The target was the polyhydroxyalkanoic acid system protein from Pseudomonadota.

Target sequence: MADLHILREHSLGFAAARKIAFQWAEQAEQDFDMECTYVEGEGLDEVIFKRSGVSGMLQVSDSKFELSAKLGFLLGAFKDKIEAEIVKNLDQLLKPKAAAKAGAKKK

Starting minibinder sequence: GPEEEEREIIRALLFLGFHLYLITGNVDVAEELALRIVALIMEEVEKMSGERRRRLKRALRRAARLIRRFFRRERRRARRERRRQ

Predicted structure:
């Protein structure tokens, strides 16, 4: 059972999304010393990743990125709080605000 | 061991920040969320006692530094990719 489960919908299409997932796996191996296995399927690819302290799976399709991860004993004890913090702040940080307009930020 | 626990929490938090970048598509949002999560866990660690609290606080401070370094690199990478587009 995963301690953390996060889903992100996308409209990139499968070809572009699997390129991102593959680059994600390569970077995880290079920057985090993660053991990654890339499994190609029909309309669904999976990146299985593991290392001491974190393991799980990233699934990618034509419409979703879905991450399931176990975060080790300590972080697992706070999984509900971590997930709640992500969901709560993600919506607020990504939503357009009354003061924020399209193209207002150019740098 | 105790050193392994520190490495594990640092790795997990960095990796969490990395996948927040994937799901948000935004380096600034991902970094802010990752650092907020570090702060939330730090508050919980303060309720612990003894040497484990000290070790975990040290690990959390290091994780925050590494998260900032990681996202600094990602901003440069994103900027270069946009330019070459």
């Amino acid at each position: 059972m995963a301690d953390l489960h996060i889903l992100r919908e996308h409209s990139l299409g499968f070809a572009a999304a699997r390129k991102i997932a593959f680059q994600w796996a390569e970077q995880a191996e290079q920057d985090f010393d993660m053991e990654c296995t890339y499994v190609e399927g029909e309309g669904l690819d999976e990146v299985i990743f593991k290392r001491s302290g974190v393991s799980g799976m990233l699934q990618v399709s034509d419409s979703k990125f879905e991450l399931s991860a176990k975060l080790g004993f300590l972080l697992g004890a706070f999984k509900d709080k971590i997930e709640a913090e992500i969901v709560k702040n993600l919506d607020q940080l990504l939503k357009p605000k009354a003061a924020a307009k399209a193209g207002a930020k150019k740098k | 061991g105790p050193e392994e626990e520190e490495r594990e929490i640092i790795r997990a938090l960095l990796f969490l920040g990395f996948h927040l970048y994937l799901i948000t598509g935004n380096v600034d949002v991902a970094e802010e969320l990752a650092l907020r999560i570090v702060a939330l866990i730090m508050e919980e660690v303060e309720k612990m006692s003894g040497e484990r609290r000290r070790r975990l606080k040290r690990a959390l401070r290091r994780a925050a530094r590494l998260i900032r370094r990681f996202f600094r690199r990602e901003r440069r990478r994103a900027r270069r990719e946009r330019r070459r587009q």

All structures and binding outcomes described here were computational predictions, and none was measured.

For A12I, the predicted outcome was a loss of affinity. Ala12, in helix 1 of the binder, had rested against target Leu75. With isoleucine there, the complex could not be modelled with confidence, so no new contacts could be assigned. The site may have had too little room for a larger, branched side chain. The starting design remained the incumbent.

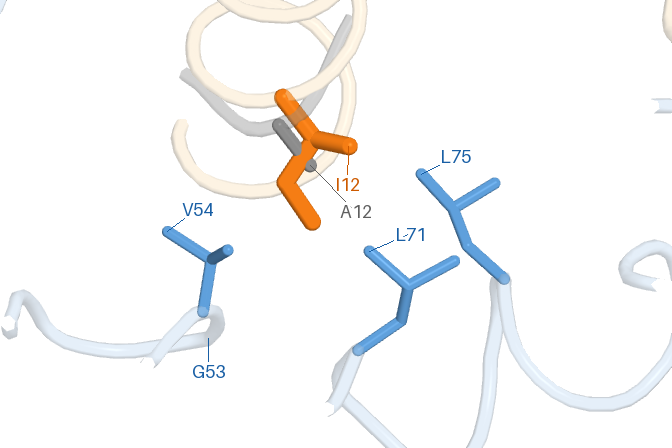
The A12I site with target Gly53, Val54, Leu71 and Leu75, showing the old side chain in gray, the new one in orange and the target's residues in blue. Throughout, dashed lines are the polar contacts of just the one model drawn; some don't hold up in repeat predictions, and the text doesn't count them.

The F18H substitution in helix 1 was predicted to favor binding. Phe18 had lain against target Trp24, Gln27, Ala28 and Phe32. Histidine kept these neighbors and added a hydrogen bond to the Trp24 backbone. It probably suited this partly polar patch because its ring offered both a flat packing surface and nitrogens capable of hydrogen bonding. Elsewhere, binder Ile41 gained contact with target Ile82, while binder Ala12 and Ile23 lost contact with target Leu75 and Ile6, respectively. This variant became the incumbent.

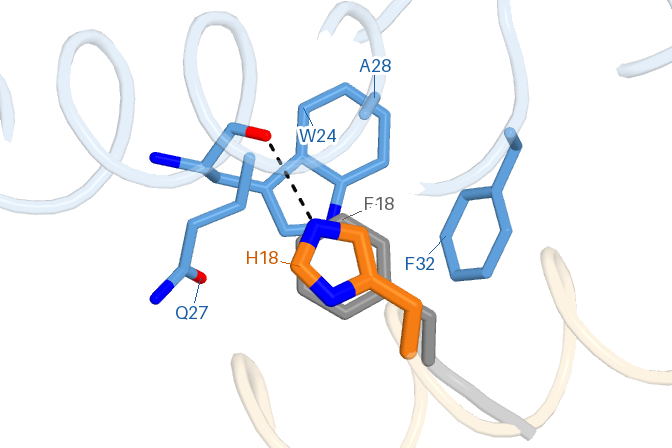
The F18H substitution with target Trp24, Gln27, Ala28 and Phe32.

Following H19A, the target was expected to be bound better than by the incumbent. His19 had contacted target Leu67, whereas alanine only grazed Leu67 and Trp24. The accompanying gains lay nearby: binder His18 formed further hydrogen bonds with target Trp24, and binder Ile23 reached target Phe65. Removing a bulky, polar ring from hydrophobic surroundings may have let helix 1 settle more closely. The substitution was carried forward.

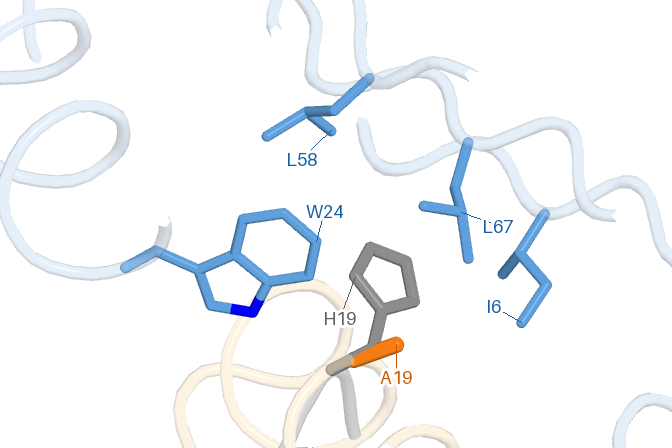
The H19A substitution with target Ile6, Trp24, Leu58 and Leu67.

For A12G, the prediction was essentially no change in affinity. In the incumbent, Ala12 made only marginal contact with target Gly53, Val54 and Leu75, and glycine stayed similarly close to Gly53 and Leu75. Binder Phe15 gained target Leu67, while binder Ile23 lost target Phe65. Together with A12I, this suggested that position 12 needed to be small and that its methyl group contributed little. Alanine was retained.

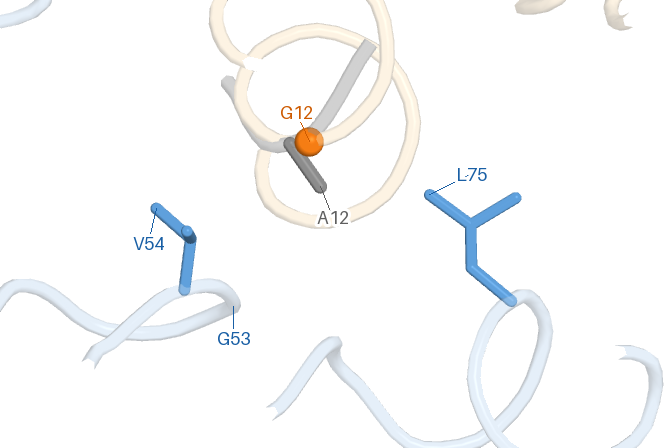
The A12G substitution with target Gly53, Val54 and Leu75.

The L14F substitution in helix 1 was predicted to disfavor binding. Leu14 had contacted target Phe32, and phenylalanine extended to Asp31 as well. Although binder Arg11 and Phe15 also gained contact with target Phe32, binder His18 lost packing and hydrogen bonds with target Trp24. The larger ring may have pushed the next helical turn out of position, at a cost that the added contacts did not repay. The incumbent was unchanged.

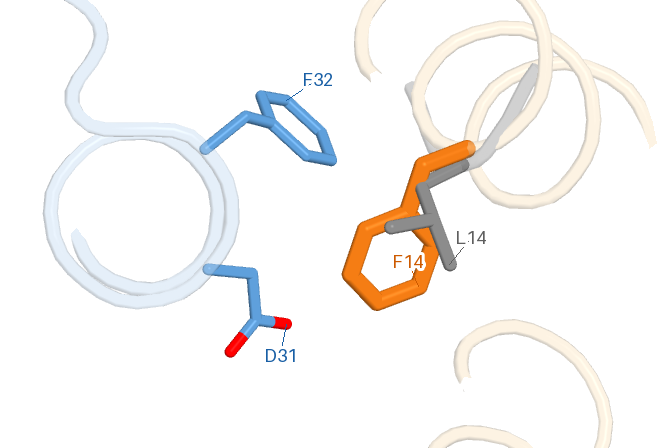
The L14F substitution with target Asp31 and Phe32.

After I23M, the modelled binding was stronger than that of the incumbent. Ile23, near the end of helix 1, had contacted Ile6, Arg8 and Phe65 on the target's strands and had hydrogen-bonded to Arg8 through its backbone. Methionine lacked that bond but kept the packing and extended it to target Leu7 and Leu67. Its longer, flexible, unbranched side chain probably fitted the sheet surface better. The variant was adopted as the incumbent.

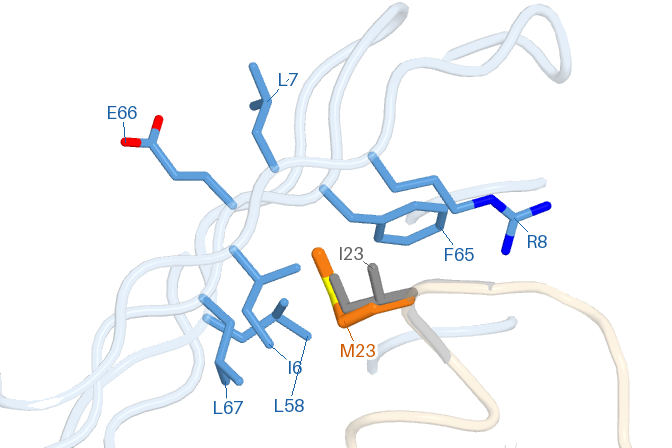
The I23M substitution with target Ile6, Leu7, Arg8, Leu58, Phe65, Glu66 and Leu67.

For L20Y, the predicted outcome was a large loss of affinity. Leu20 in helix 1 had rested against target Ile86. Tyrosine touched both Ile86 and Leu90, but binder Met23 lost contact with target Leu7. These changes alone did not account for so large an effect, although a rigid ring bearing a hydroxyl group may have fitted poorly among aliphatic side chains. Leucine was kept.

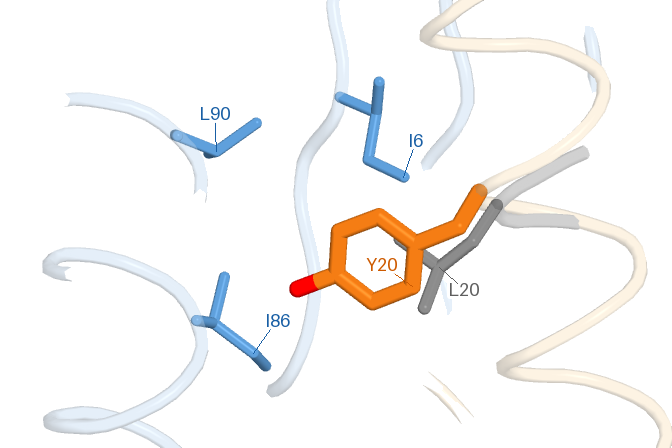
The L20Y substitution with target Ile6, Ile86 and Leu90.

The combination of I9F, L14V, A34S and E44D was predicted to favor binding. In helix 1, Ile9 had contacted target Leu74, and phenylalanine spanned both Leu74 and Leu75. Val14 preserved the contact that leucine had made with target Phe32. In helix 2, neither alanine nor serine at position 34 engaged the target consistently, and Asp44, like the glutamate before it, lay against target Phe78 and formed a salt bridge with Lys81. Elsewhere, binder Arg11 lost hydrogen bonds to the target backbone but gained packing with Phe32. Broader hydrophobic coverage by Phe9 was a plausible contributor, but no single substitution could be credited. All four entered the incumbent.

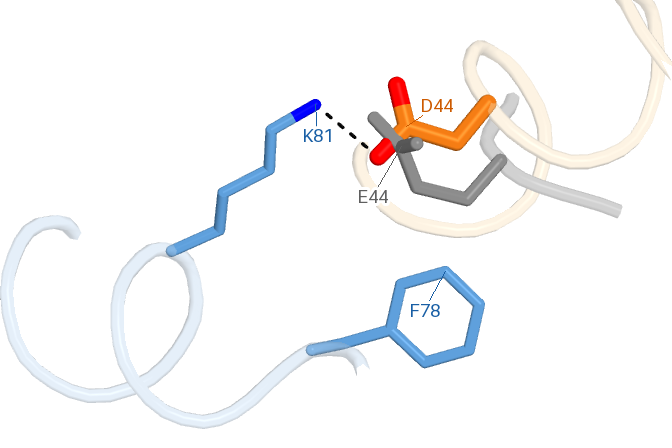
The E44D substitution with target Phe78 and Lys81.

Following L40A, the target was expected to be bound about as well as by the incumbent. Leu40 in helix 2 had contacted target Lys81 and Glu85, and alanine still touched both. Other contacts were exchanged, with binder Phe9 gaining target Phe78 and binder Leu20 losing target Ile86. A large hydrophobic group apparently added little beside these charged residues. The substitution was not adopted.

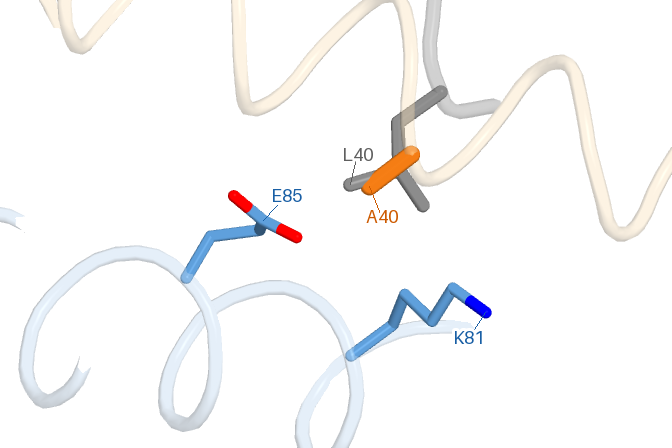
The L40A substitution with target Lys81 and Glu85.

For R77D, the prediction was a large loss of affinity. Arg77, in helix 3 of the binder, had hydrogen-bonded to target Gln27, whereas the shorter aspartate made no stable contact with the target. Binder His18 also lost hydrogen bonds to target Trp24. The charge reversal may have added to the cost, since acidic Glu74 of the binder already lay near target Asp31. Arginine was retained.

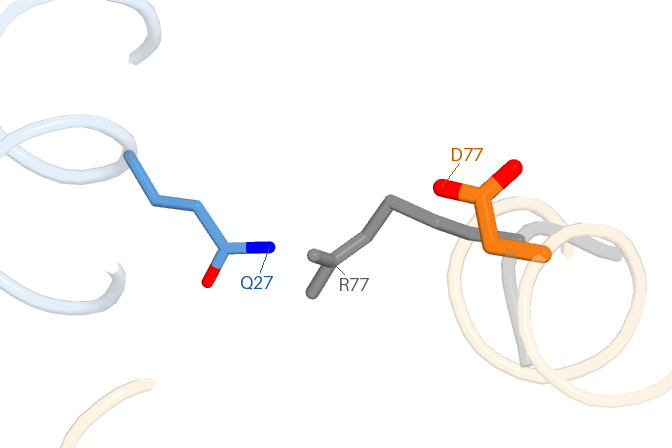
The R77D substitution with target Gln27.

The L33I substitution in helix 2 had a roughly neutral influence on predicted binding. Leu33 had contacted target Glu85, Ile86 and Asn89. Isoleucine kept Ile86 and Asn89, and binder Arg36 took up contact with target Glu85. The site appeared to accept either branching pattern in an aliphatic side chain of this size. The incumbent was unchanged.

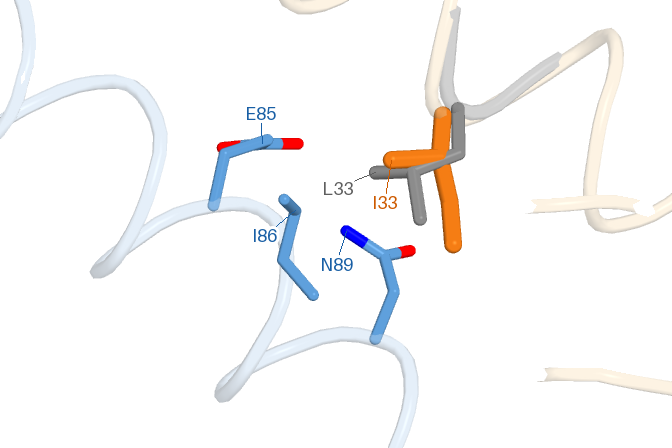
The L33I substitution with target Glu85, Ile86 and Asn89.

With E8D, A12I, L16H and E74S together, the target was expected to be bound far worse than by the incumbent. Previously, binder Glu8 had hydrogen-bonded to target Ser52, Ala12 had contacted target Val54, and Leu16 had lightly touched target Leu4 and Ile82. In helix 3, binder Glu74 had hydrogen-bonded to target Gln27. The variant yielded no reliable model of the complex, so the fate of these contacts was unknown. A12I was a suspect because it had also left the complex uncertain on its own, but the other substitutions could not be judged separately. None was carried forward.

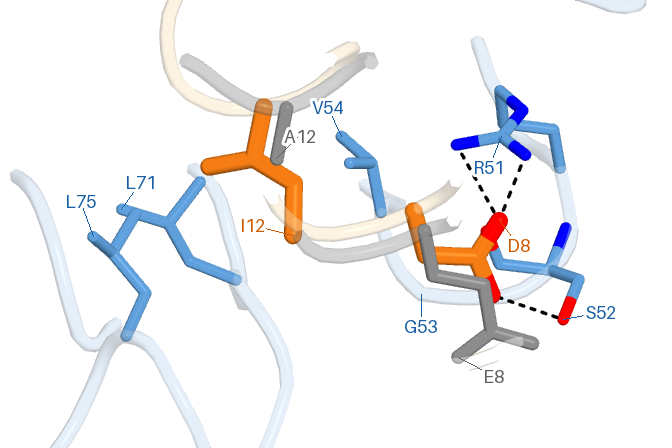
The A12I and E8D sites with target Arg51, Ser52, Gly53, Val54, Leu71 and Leu75.

For the reversion D44E, the predicted outcome was no appreciable change in affinity. Both acidic side chains contacted target Phe78 and formed the salt bridge with Lys81, whose flexibility probably accommodated either length. This suggested that E44D had contributed little to the earlier gain from the combined substitutions. Aspartate stayed in the incumbent.

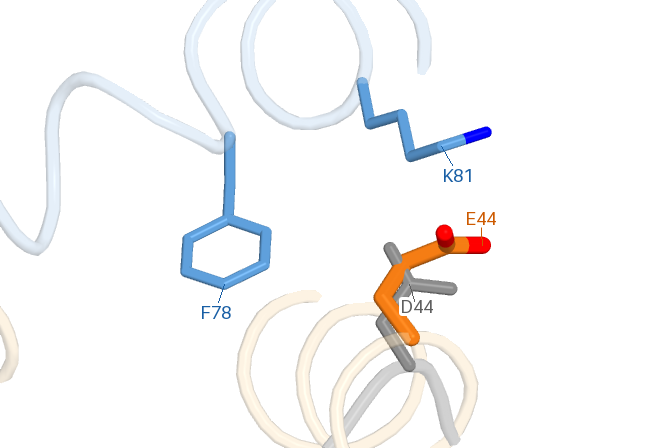
The D44E substitution with target Phe78 and Lys81.

The R11E substitution in helix 1 was about neutral for predicted binding. Arg11 had contacted target Phe32 and Arg51, placing like charges close together. Glutamate formed a salt bridge with Arg51 but no longer touched Phe32. The electrostatic gain may have been offset by the lost packing, or may have been small if the pair was exposed to water. Arginine was kept.

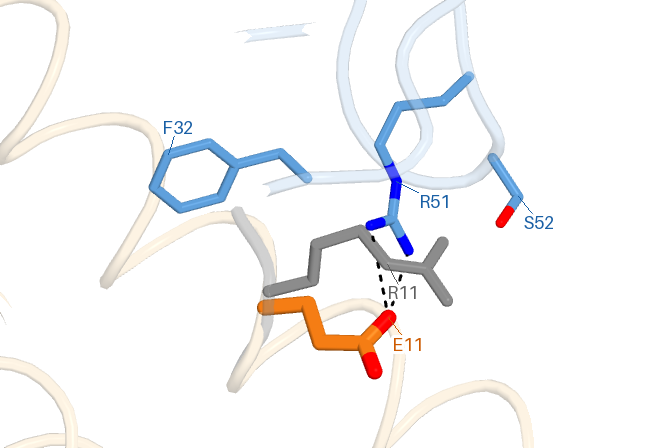
The R11E substitution with target Phe32, Arg51 and Ser52.

After E8Y, the modelled binding was much weaker than that of the incumbent. Glu8, early in helix 1, had hydrogen-bonded to Ser52 in a target loop. Tyrosine lay against Ser52 and Gly53 without that bond. Binder Arg11, Ala12 and Met23 also lost contact with target Phe32, Val54 and Glu66, respectively, suggesting that the ring had shifted the helix. The hydrogen bond alone was an unlikely explanation, since it had also disappeared in the neutral L40A variant. The incumbent was retained.

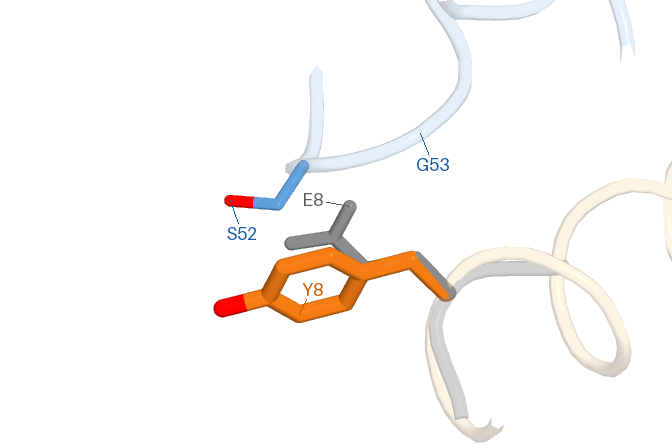
The E8Y substitution with target Ser52 and Gly53.

For L13F, the prediction was a large loss of affinity. Leucine and phenylalanine both contacted target Leu75, but the surrounding interface changed. Despite some new contacts involving binder Glu8, Phe9 and Arg11, binder Ala12 lost target Val54, binder Phe15 lost target Met34, and binder His18 lost a hydrogen bond to the target Trp24 backbone. The bulkier ring probably disturbed the seating of helix 1. The substitution was not adopted.

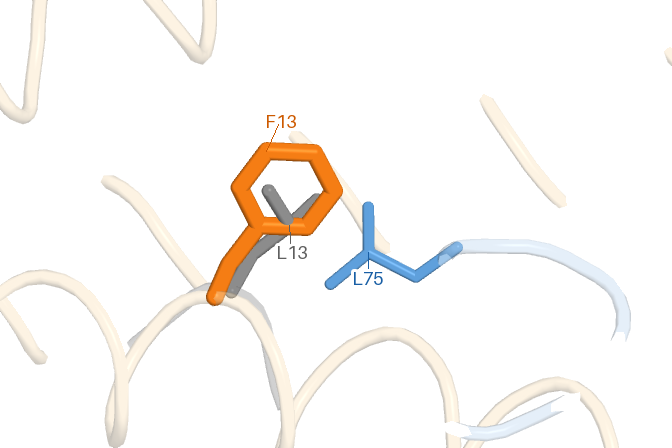
The L13F substitution with target Leu75.

The best design overall carried I9F, L14V, F18H, H19A, I23M, A34S and E44D. It was predicted to bind far better than the starting design, and its interface was modelled with confidence.

Final sequence: GPEEEEREFIRALVFLGHALYLMTGNVDVAEELSLRIVALIMEDVEKMSGERRRRLKRALRRAARLIRRFFRRERRRARRERRRQ

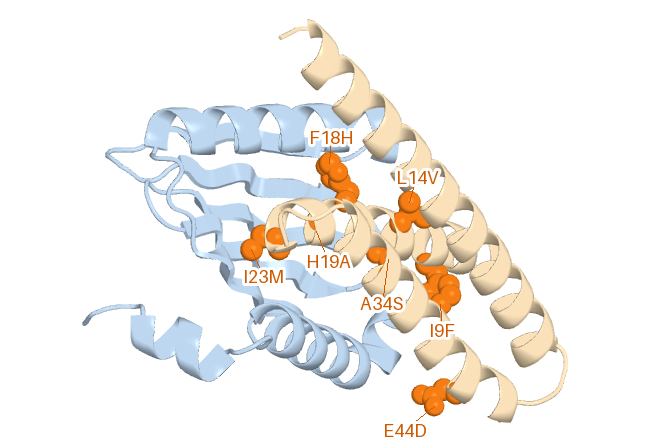
The whole final complex, with the target in pale blue, the binder in pale orange and the side chains that differ from the starting design as orange spheres.

Overall, the predictions favored a closely fitted, largely hydrophobic helix 1 as the core of the interface. Binder Phe15, which was never varied, lay among target Trp24, Phe32, Met34, Phe49 and Val54. The individually supported choices were a hydrogen-bonding histidine at position 18 beside target Trp24, a small residue at 19, and a flexible methionine at 23 against the target's strands. Position 12 suited alanine or glycine, and positions 13, 14 and 20 suited aliphatic side chains. Phenylalanine at 9, covering target Leu74 and Leu75, was supported only as part of a combination.

Around this core, the predictions favored glutamate at binder position 8 near target Ser52 and arginine at 77 near target Gln27. Helix 2 contacted the target from Phe78 to Leu93 and was more permissive, accepting leucine or isoleucine at 33, leucine or alanine at 40, and either acidic residue at 44 opposite target Lys81. Position 11 tolerated either charge. The models argued against isoleucine at 12, aspartate at 77, and aromatic rings at 8, 13, 14 or 20, where added bulk lowered predicted affinity even when it created new contacts.